A histidine stands in the middle of this binding site, with a patch of phenylalanines on one side and a stretch rich in arginine and glutamine on the other. It belongs to our target, a cold shock domain-containing protein from Actinomycetes, and the binder is a nanobody of 121 residues.

The target sequence is MPARGGEGVVARYDADRGFGFITPDAGGDDLFLHVSVIVGSESLEKGDRVRYKVRQSDRGPQADRVERL

The starting nanobody is EVQLVESGGGLVQPGGSLRLSCAASGRTFDIIISGWFRQAPGKGRELVASINNDFGATYYPDSVEGRFTISRDNAKRMVYLQMNSLRAEDTAVYYCAADEVSYSGDWTEYWGQGTQVTVSS

The two are predicted to dock like this:
Amino acid sequence: MPARGGEGVVARYDADRGFGFITPDAGGDDLFLHVSVIVGSESLEKGDRVRYKVRQSDRGPQADRVERL
Amino acid sequence: EVQLVESGGGLVQPGGSLRLSCAASGRTFDIIISGWFRQAPGKGRELVASINNDFGATYYPDSVEGRFTISRDNAKRMVYLQMNSLRAEDTAVYYCAADEVSYSGDWTEYWGQGTQVTVSS
């Protein structure tokens, strides 16, 4: 199944712990992101607009290849 | 409820290696992130390694990248930190941490009590 993606807004990002959440423009539940999937060296903060892919796990979807717009 | 217990700290020479272990017990199934933090005297606690338990992807800050490696053994409920090429500035108390995170944005963090690593000649 191909990965899905979209655009959204960072709802929360904890730089000290290395994770956060994206609110998708398309709706639905906020999407978990781990620091390892952020493209480039820039950190994220609440309110940033991002482009992302979706990667499925047994516990549900997670963001992948998160890029600040 | 999750309990974390670190071990493996000690005194080591500069350039040496040390492997820390973190044993987890309790309800560990929902732990999505495991990590290691350190705190030197008079400084804040900083992340030194993080692993996404679903995919195995890791993250290291520049200060330790290439020298530290986080790994896990899910069957034994263990998380490890391999520390190579140790320097005096790596001297700190090292903490194992775990994050239980729901996709609704709620989370609970768990911490061990810490293990001392001292790098001195």
């Amino acid at each position: 199944m191909p990965a899905r993606g979209g655009e959204g807004v960072v709802a929360r990002y904890d730089a000290d712990r290395g994770f956060g959440f994206i609110t998708p423009d398309a709706g639905g539940d906020d999407l978990f992101l781990h620091v390892s999937v952020i493209v480039g060296s820039e950190s994220l903060e609440k309110g940033d607009r991002v482009r992302y892919k979706v990667r499925q796990s047994d516990r549900g979807p997670q963001a992948d290849r998160v890029e600040r717009l | 409820e999750v309990q974390l217990v670190e071990s493996g700290g000690g005194l080591v020479q500069p350039g040496g290696s040390l492997r820390l272990s973190c044993a987890a017990s309790g309800r560990t199934f929902d732990i999505i992130i495991s990590g290691w933090f350190r705190q030197a005297p008079g400084k804040g606690r900083e992340l030194v390694a993080s692993i996404n338990n679903d995919f195995g992807a890791t993250y290291y800050p520049d200060s330790v990248e290439g020298r530290f490696t986080i790994s896990r053994d899910n069957a034994k409920r263990m998380v490890y930190l391999q520390m190579n090429s140790l320097r005096a500035e790596d001297t700190a108390v090292y903490y194992c941490a775990a994050d239980e995170v729901s996709y609704s944005g709620d989370w609970t963090e768990y911490w061990g009590q810490g293990t001392q690593v001292t790098v001195s000649s």

All the structures and binding effects here are computed, and none is measured. Residues are numbered sequentially along each chain, without an antibody numbering scheme. Each step mutates the baseline, the best design so far, and is judged against it.

We begin with I32A+W107Y. The binder's Ile32, in CDR1, lies against target Phe32 and Arg59, and its Trp107, in CDR3, covers target Arg12, Phe19 and Phe21. Does predicted binding go down? No, it stays about level, and we keep the starting design. Ala32 only grazes Arg59, while Tyr107 leaves Phe21 but keeps Phe19 and hydrogen-bonds to Arg12. That bond may offset the lost surface.

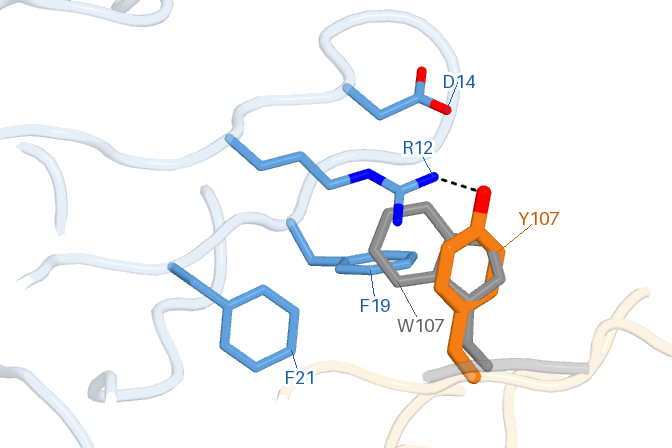
W107Y beside target Arg12, Phe19 and Phe21, with the old side chain gray, the new one orange and target residues blue. Here and below, any dashes link polar atoms that lie close in one sampled model; the discussion ignores those that don't recur across predictions.

Now take D99L+W107Y, both in CDR3. Binder Asp99 forms a salt bridge with target Arg17 and touches Phe19, and Trp107 again covers the target's Arg12, Phe19 and Phe21. Would a colleague be right to expect poorer binding? No, binding is predicted to be stronger, and this becomes the baseline. Leu99 and Tyr107 both rest on Phe19, and the salt bridge is gone. An aromatic surface plausibly prefers leucine to a carboxylate, which is costly to strip of water, but we cannot divide the credit between the mutations.

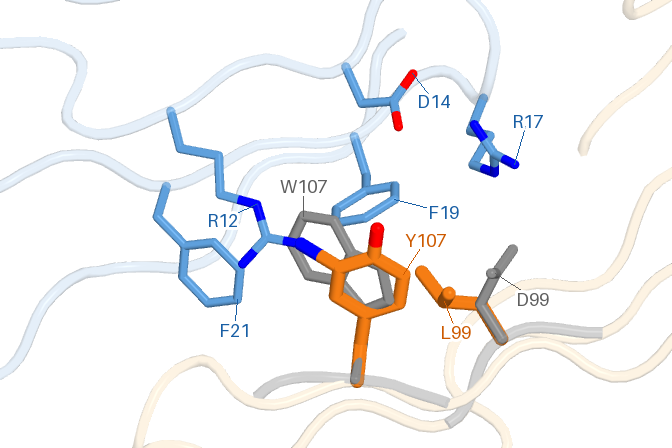
D99L+W107Y with target Arg12, Arg17, Phe19 and Phe21.

Consider I33W+D54N. Ile33 of CDR1 nestles among target Phe19, Phe32 and His34. Asp54 of CDR2 hydrogen-bonds to target Ser57 and Gln62 and makes a salt bridge with Arg59. Does the pair disrupt association? Yes, severely, in the prediction. No reliable arrangement of the complex emerges, so we have no new contacts to read. Tryptophan may be too bulky there, and asparagine gives up the charge that pairs with Arg59.

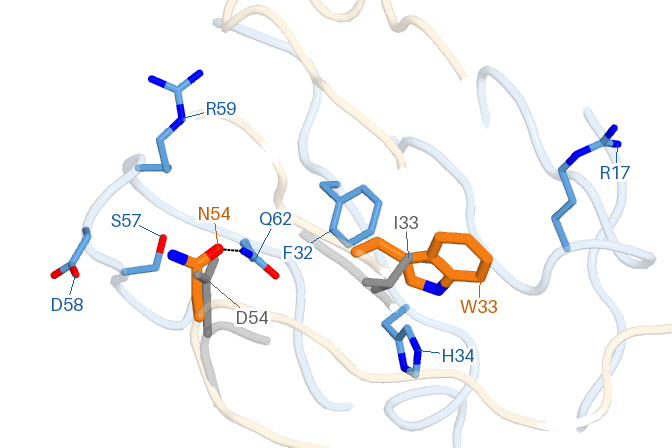
I33W+D54N with target Phe32, His34, Ser57, Arg59 and Gln62.

In Y59E+G105N, we replace CDR2's Tyr59, which lies on the target's helical Val35 and Ser36, and CDR3's Gly105, whose backbone hydrogen-bonds to target Arg12. Does that help or hurt? It hurts predicted binding badly. Glu59 keeps Val35 but loses Ser36, and Asn105 trades Arg12 for contact with target Phe21 and a hydrogen bond to target Asp30. A charge beside valine is a likely cost, though losing the flexible glycine could matter too.

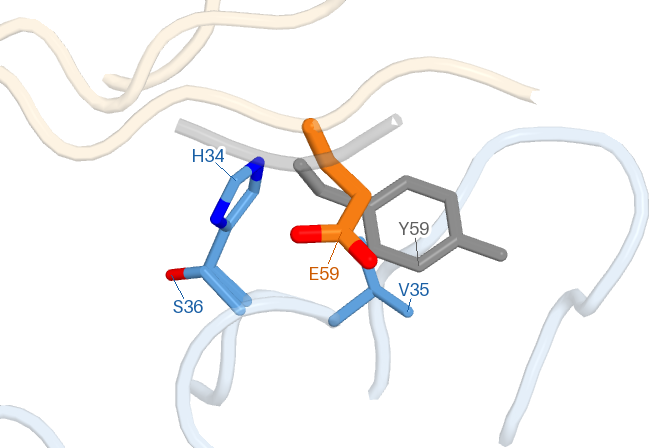
Y59E beside target His34, Val35 and Ser36.

Next comes F55Y+Y103Q. Phe55 of CDR2 sits against target Arg55, Gln56, Ser57 and Gln62, while Tyr103 of CDR3 lies along target Arg59 and Gly60 and hydrogen-bonds to their backbone. Does modelled binding fall? Yes, it falls. Tyr55 now touches target Val37 and Arg55, and Gln103 merely brushes Arg59. The added hydroxyl may push the ring out of place, but both positions lose contacts, so either could be responsible.

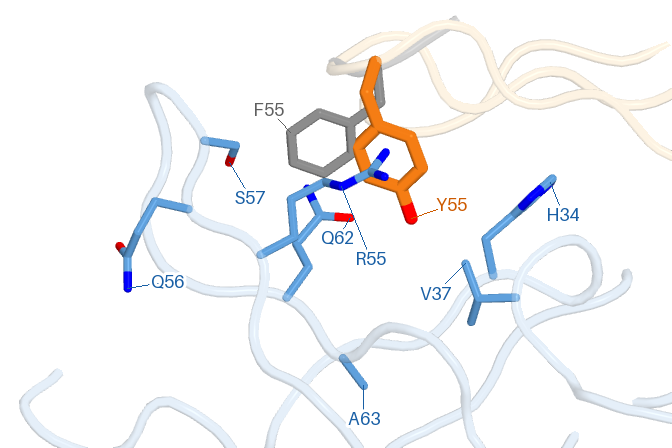
F55Y with target Val37, Arg55, Gln56, Ser57 and Gln62.

What about Y59G+Y103Q? This removes the binder's tyrosine on target Val35 and Ser36 together with the one along target Arg59 and Gly60. Is a colleague right to suspect a poorer binder? Yes, predicted binding is far weaker. Gly59 hardly reaches the helix, and Gln103 only skims target Phe21, Asp30 and Pro61. Losing both rings probably leaves too little surface in contact.

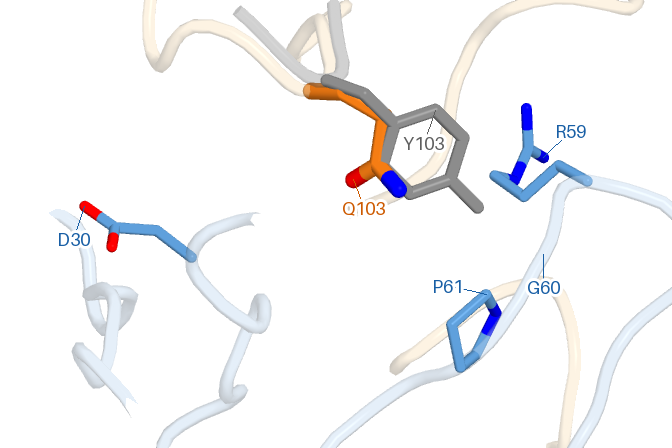
Y103Q near target Asp30, Arg59, Gly60 and Pro61.

I51S+F55Q makes two CDR2 residues polar. Ile51 only grazes target His34, whereas Phe55 lies against target Arg55 through Ser57 and Gln62. Is association disrupted? Yes, the modelled loss is large. Ser51 still grazes His34, and Gln55 keeps Arg55 and Gln62 but loses Gln56 and Ser57. Even a polar stretch may favor a flat ring lying along it, although Ile51 might also support the nanobody's own fold.

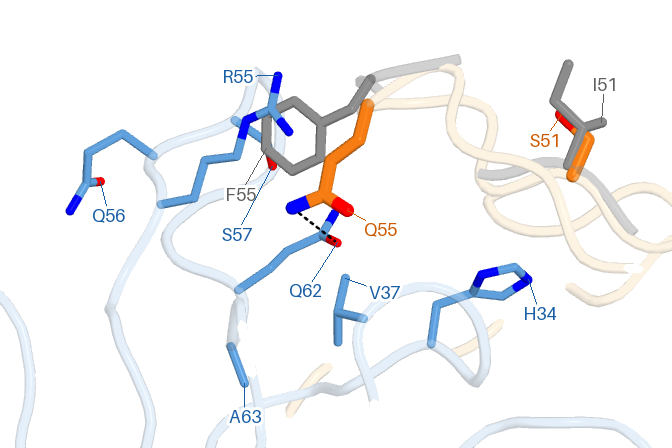
I51S+F55Q with target His34, Arg55, Gln56, Ser57 and Gln62.

We return to CDR3 with S102T+Y107F. Binder Ser102 has slight contact with target Phe21, and Tyr107 rests on target Phe19. Help or hurt? Neither, by prediction, so the baseline stands. Thr102 remains at the fringe, and Phe107 touches Arg12 as well as Phe19. This suggests that the hydroxyl at position 107 is dispensable here.

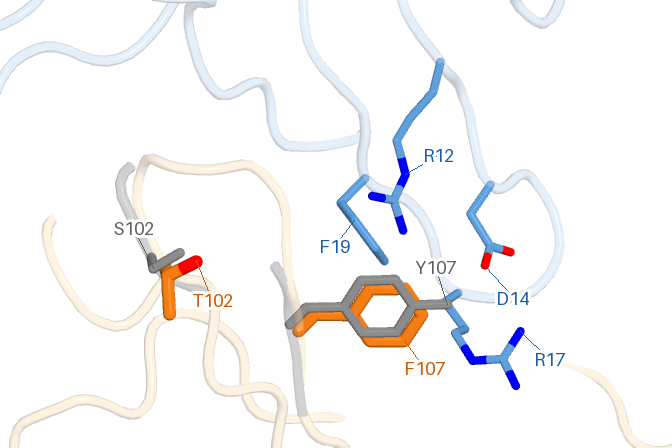
S102T+Y107F near target Arg12, Arg17 and Phe19.

In D30N+S50N, the binder's Asp30 in CDR1 scarcely meets target Arg59, and its Ser50 in CDR2 hydrogen-bonds to target His34. Does predicted binding decline? Yes, it declines. Asn30 stays peripheral, while Asn50 keeps the His34 bond and adds one to the backbone of target Arg17. An extra hydrogen bond is evidently no guarantee. Elsewhere, binder Ile32 loses target Arg59 and binder Tyr59 loses target Ser36, so the fit may have shifted.

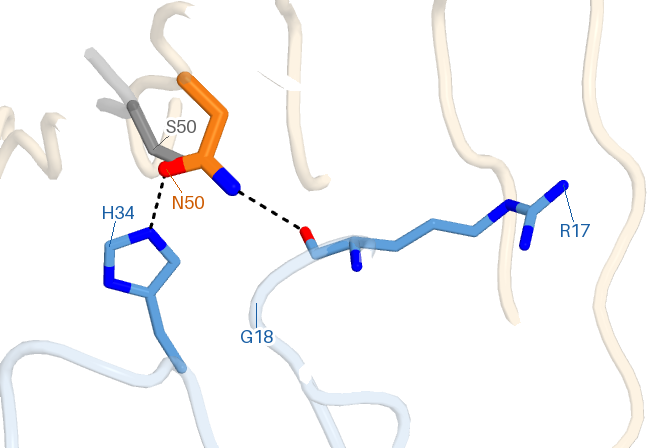
S50N with target Arg17, Gly18 and His34.

Now try D30G+F55L. Binder Asp30 is at the edge of target Arg59, and Phe55 is against target Arg55 through Ser57 and Gln62. Suppose a colleague says this variant binds more poorly: do you agree? The prediction does, by a wide margin. Gly30 remains marginal, Leu55 loses Gln56 and Ser57, and binder Ile33 comes away from target Phe19. Leucine may cover too little, and glycine may loosen CDR1.

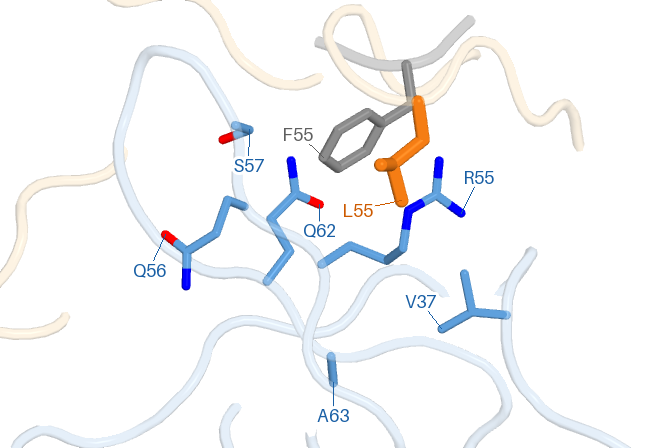
F55L against target Arg55, Gln56, Ser57 and Gln62.

E109F is a single mutation in CDR3. Glu109 forms a salt bridge with target Arg17 and also lies close to the like charge of target Asp14. Does replacing it disrupt association? No, association is predicted to improve, and E109F joins the baseline. Phe109 lies against Arg17 and Phe19. Nearby, binder Leu99 gains target Phe32 and Tyr107 gains target Phe21 and Phe32, although Tyr103 leaves target Arg59 and Gly60. Relief from repulsion and fuller cover of the aromatic patch probably outweigh the salt bridge.

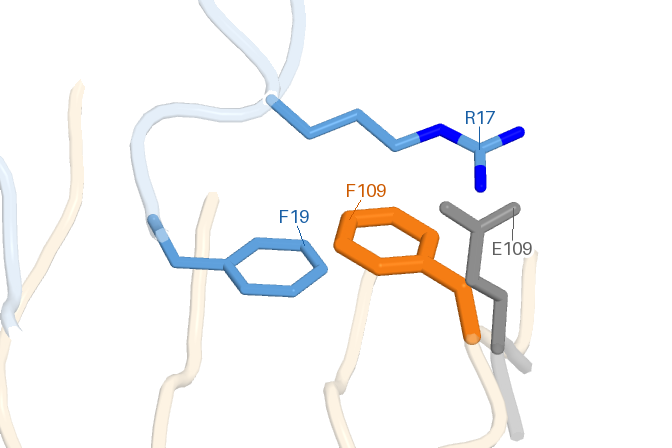
E109F beside target Arg17 and Phe19.

Take I33K+F55Y, which alters the binder's isoleucine among target Phe19, Phe32 and His34 and its phenylalanine along target Arg55 through Ser57 and Gln62. Does it help or hurt? It hurts greatly in the model, which finds no dependable placement for the nanobody. Burying lysine's charge among aromatic rings is a plausible cause, but Tyr55 may contribute.

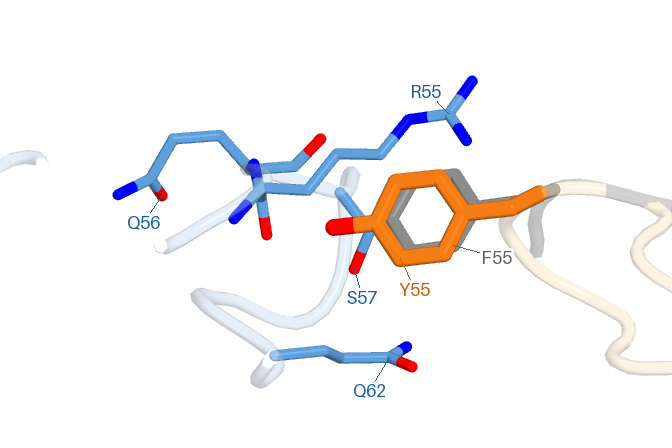
F55Y, laid onto the earlier design's pose, with target Arg55, Gln56, Ser57 and Gln62.

T58Y+Y59L changes neighbors in CDR2. Thr58 just brushes target Ser36, and Tyr59 covers target Val35 and Ser36. Does predicted binding drop? Yes, steeply, and the position of the binder becomes uncertain. A ring one residue earlier apparently cannot stand in for Tyr59, or it causes trouble of its own. Without trustworthy contacts we cannot tell which.

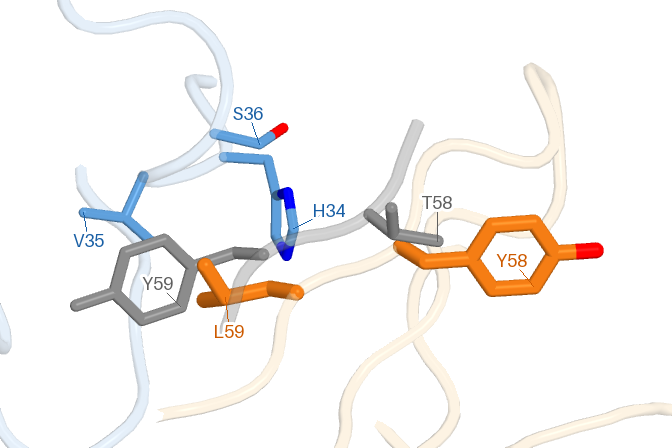
T58Y+Y59L near target His34, Val35 and Ser36.

Here is F55L alone, replacing the binder's ring against target Arg55, Gln56, Ser57 and Gln62. Is our colleague right to expect weaker binding? Yes, it is computed to be weaker. Leu55 again loses Gln56 and Ser57, and the neighboring binder Asp54 loses its hydrogen bond to Ser57. This time the cost belongs to position 55. Being hydrophobic seems insufficient, and phenylalanine's shape probably helps seat the loop.

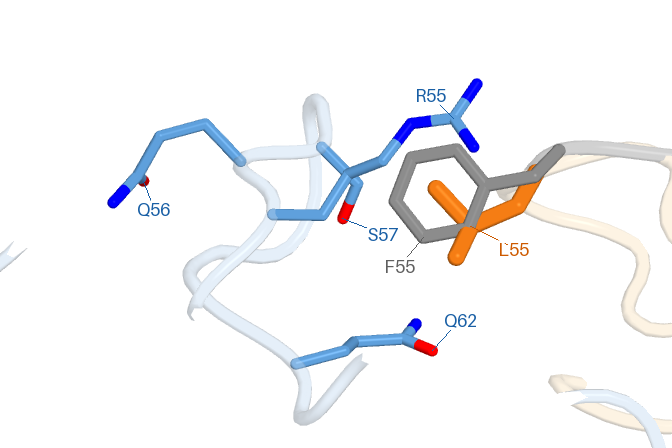
F55L with target Arg55, Gln56, Ser57 and Gln62.

L99V shortens the CDR3 leucine that touches target Phe19 and Phe32. Does one carbon fewer disrupt association? Yes, and the predicted loss is large. Val99 keeps Phe19 but no longer reaches Phe32. Binder Tyr107 loses Phe32 too, although Val101 picks it up. The position appears to need leucine's reach as well as its nonpolar character.

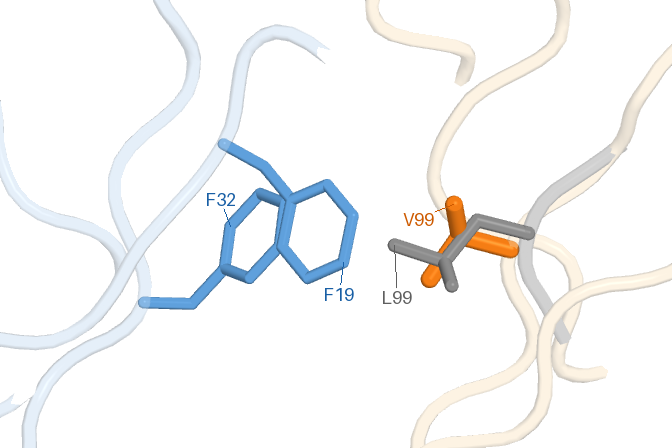
L99V against target Phe19 and Phe32.

With Y59S, we keep a hydroxyl but remove the binder's ring from target Val35 and Ser36. Does it help or hurt? It hurts modelled binding a great deal. Ser59 touches Ser36 but leaves Val35, and across the interface binder Tyr107 loses target Phe21 and Phe32. The tyrosine's broad contact with the helix may steady the whole nanobody.

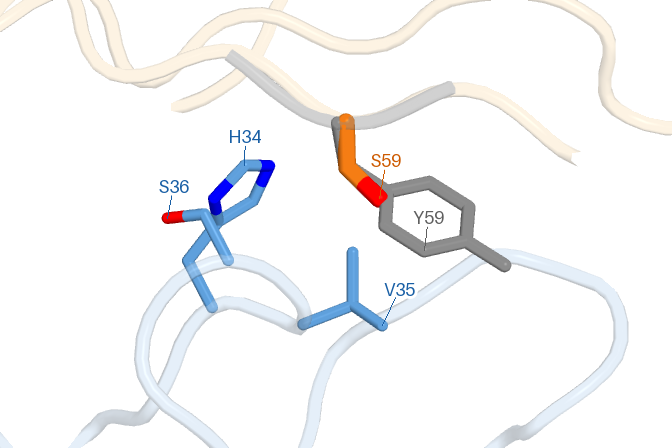
Y59S beside target His34, Val35 and Ser36.

In Y59I+F109W, the binder's Tyr59 on target Val35 and Ser36 becomes aliphatic, and its Phe109 on target Arg17 and Phe19 grows larger. Does predicted binding go down? Yes, far down, with no credible model of the complex. Isoleucine may be a poor substitute for a flat ring, as the other replacements at position 59 suggest, so we learn little about Trp109 itself.

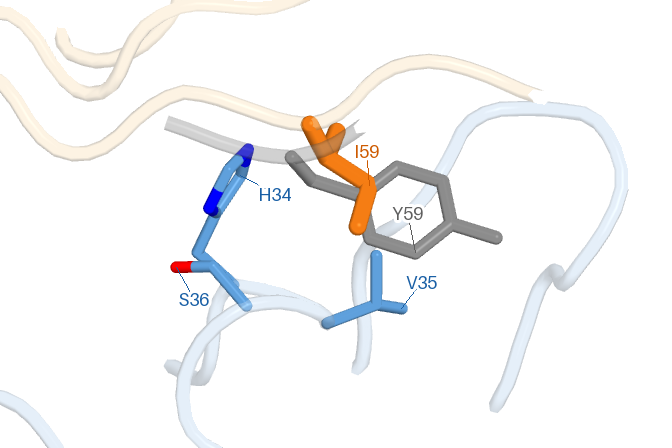
Y59I near target His34, Val35 and Ser36.

Consider I32M+D54G. Binder Ile32 contacts target Phe32 and Arg59, and Asp54 has its salt bridge with target Arg59 and hydrogen bonds to Ser57 and Gln62. Would you side with a colleague who expects poorer binding? You should, as predicted binding is much weaker. Met32 preserves the old contacts, but Gly54 makes none of those bonds, and binder Phe55 slips off target Gln56 and Ser57. That points toward the missing aspartate, though it is not tested alone.

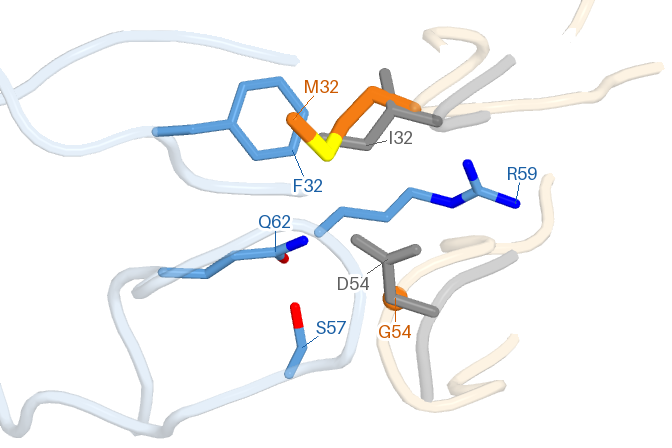
I32M+D54G with target Phe32, Ser57, Arg59 and Gln62.

The best design overall carries D99L+W107Y+E109F. It is predicted to bind far better than the starting nanobody, and its interface is modelled with confidence.

Its sequence is EVQLVESGGGLVQPGGSLRLSCAASGRTFDIIISGWFRQAPGKGRELVASINNDFGATYYPDSVEGRFTISRDNAKRMVYLQMNSLRAEDTAVYYCAALEVSYSGDYTFYWGQGTQVTVSS

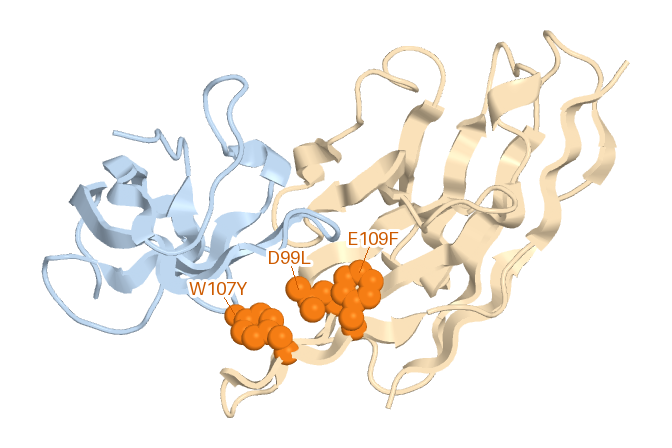
The final complex, with the target pale blue, the binder pale orange and the side chains that differ from the start as orange spheres.

So what does this target want from a binder? Over its Phe19, Phe21 and Phe32, the predictions favor nonpolar cover from CDR3: leucine at position 99, an aromatic residue at 107, and phenylalanine at 109, which also lies against target Arg17. They favor keeping the binder's Ile33 beside this patch, and its Ser50 hydrogen-bonded to target His34, though both are tested only in pairs. In CDR2 they favor Phe55 along target Arg55 through Ser57 and Tyr59 on target Val35 and Ser36, each supported by a single mutation. They also appear to favor Asp54, bonded to target Ser57, Arg59 and Gln62.

The predictions argue against shortening Leu99, giving up the rings at binder positions 55 and 59, and, less certainly, putting bulk or charge at 33. They also warn against choosing an acid simply because an arginine is near: the favored design keeps its salt bridge to target Arg59 and does without those to target Arg17.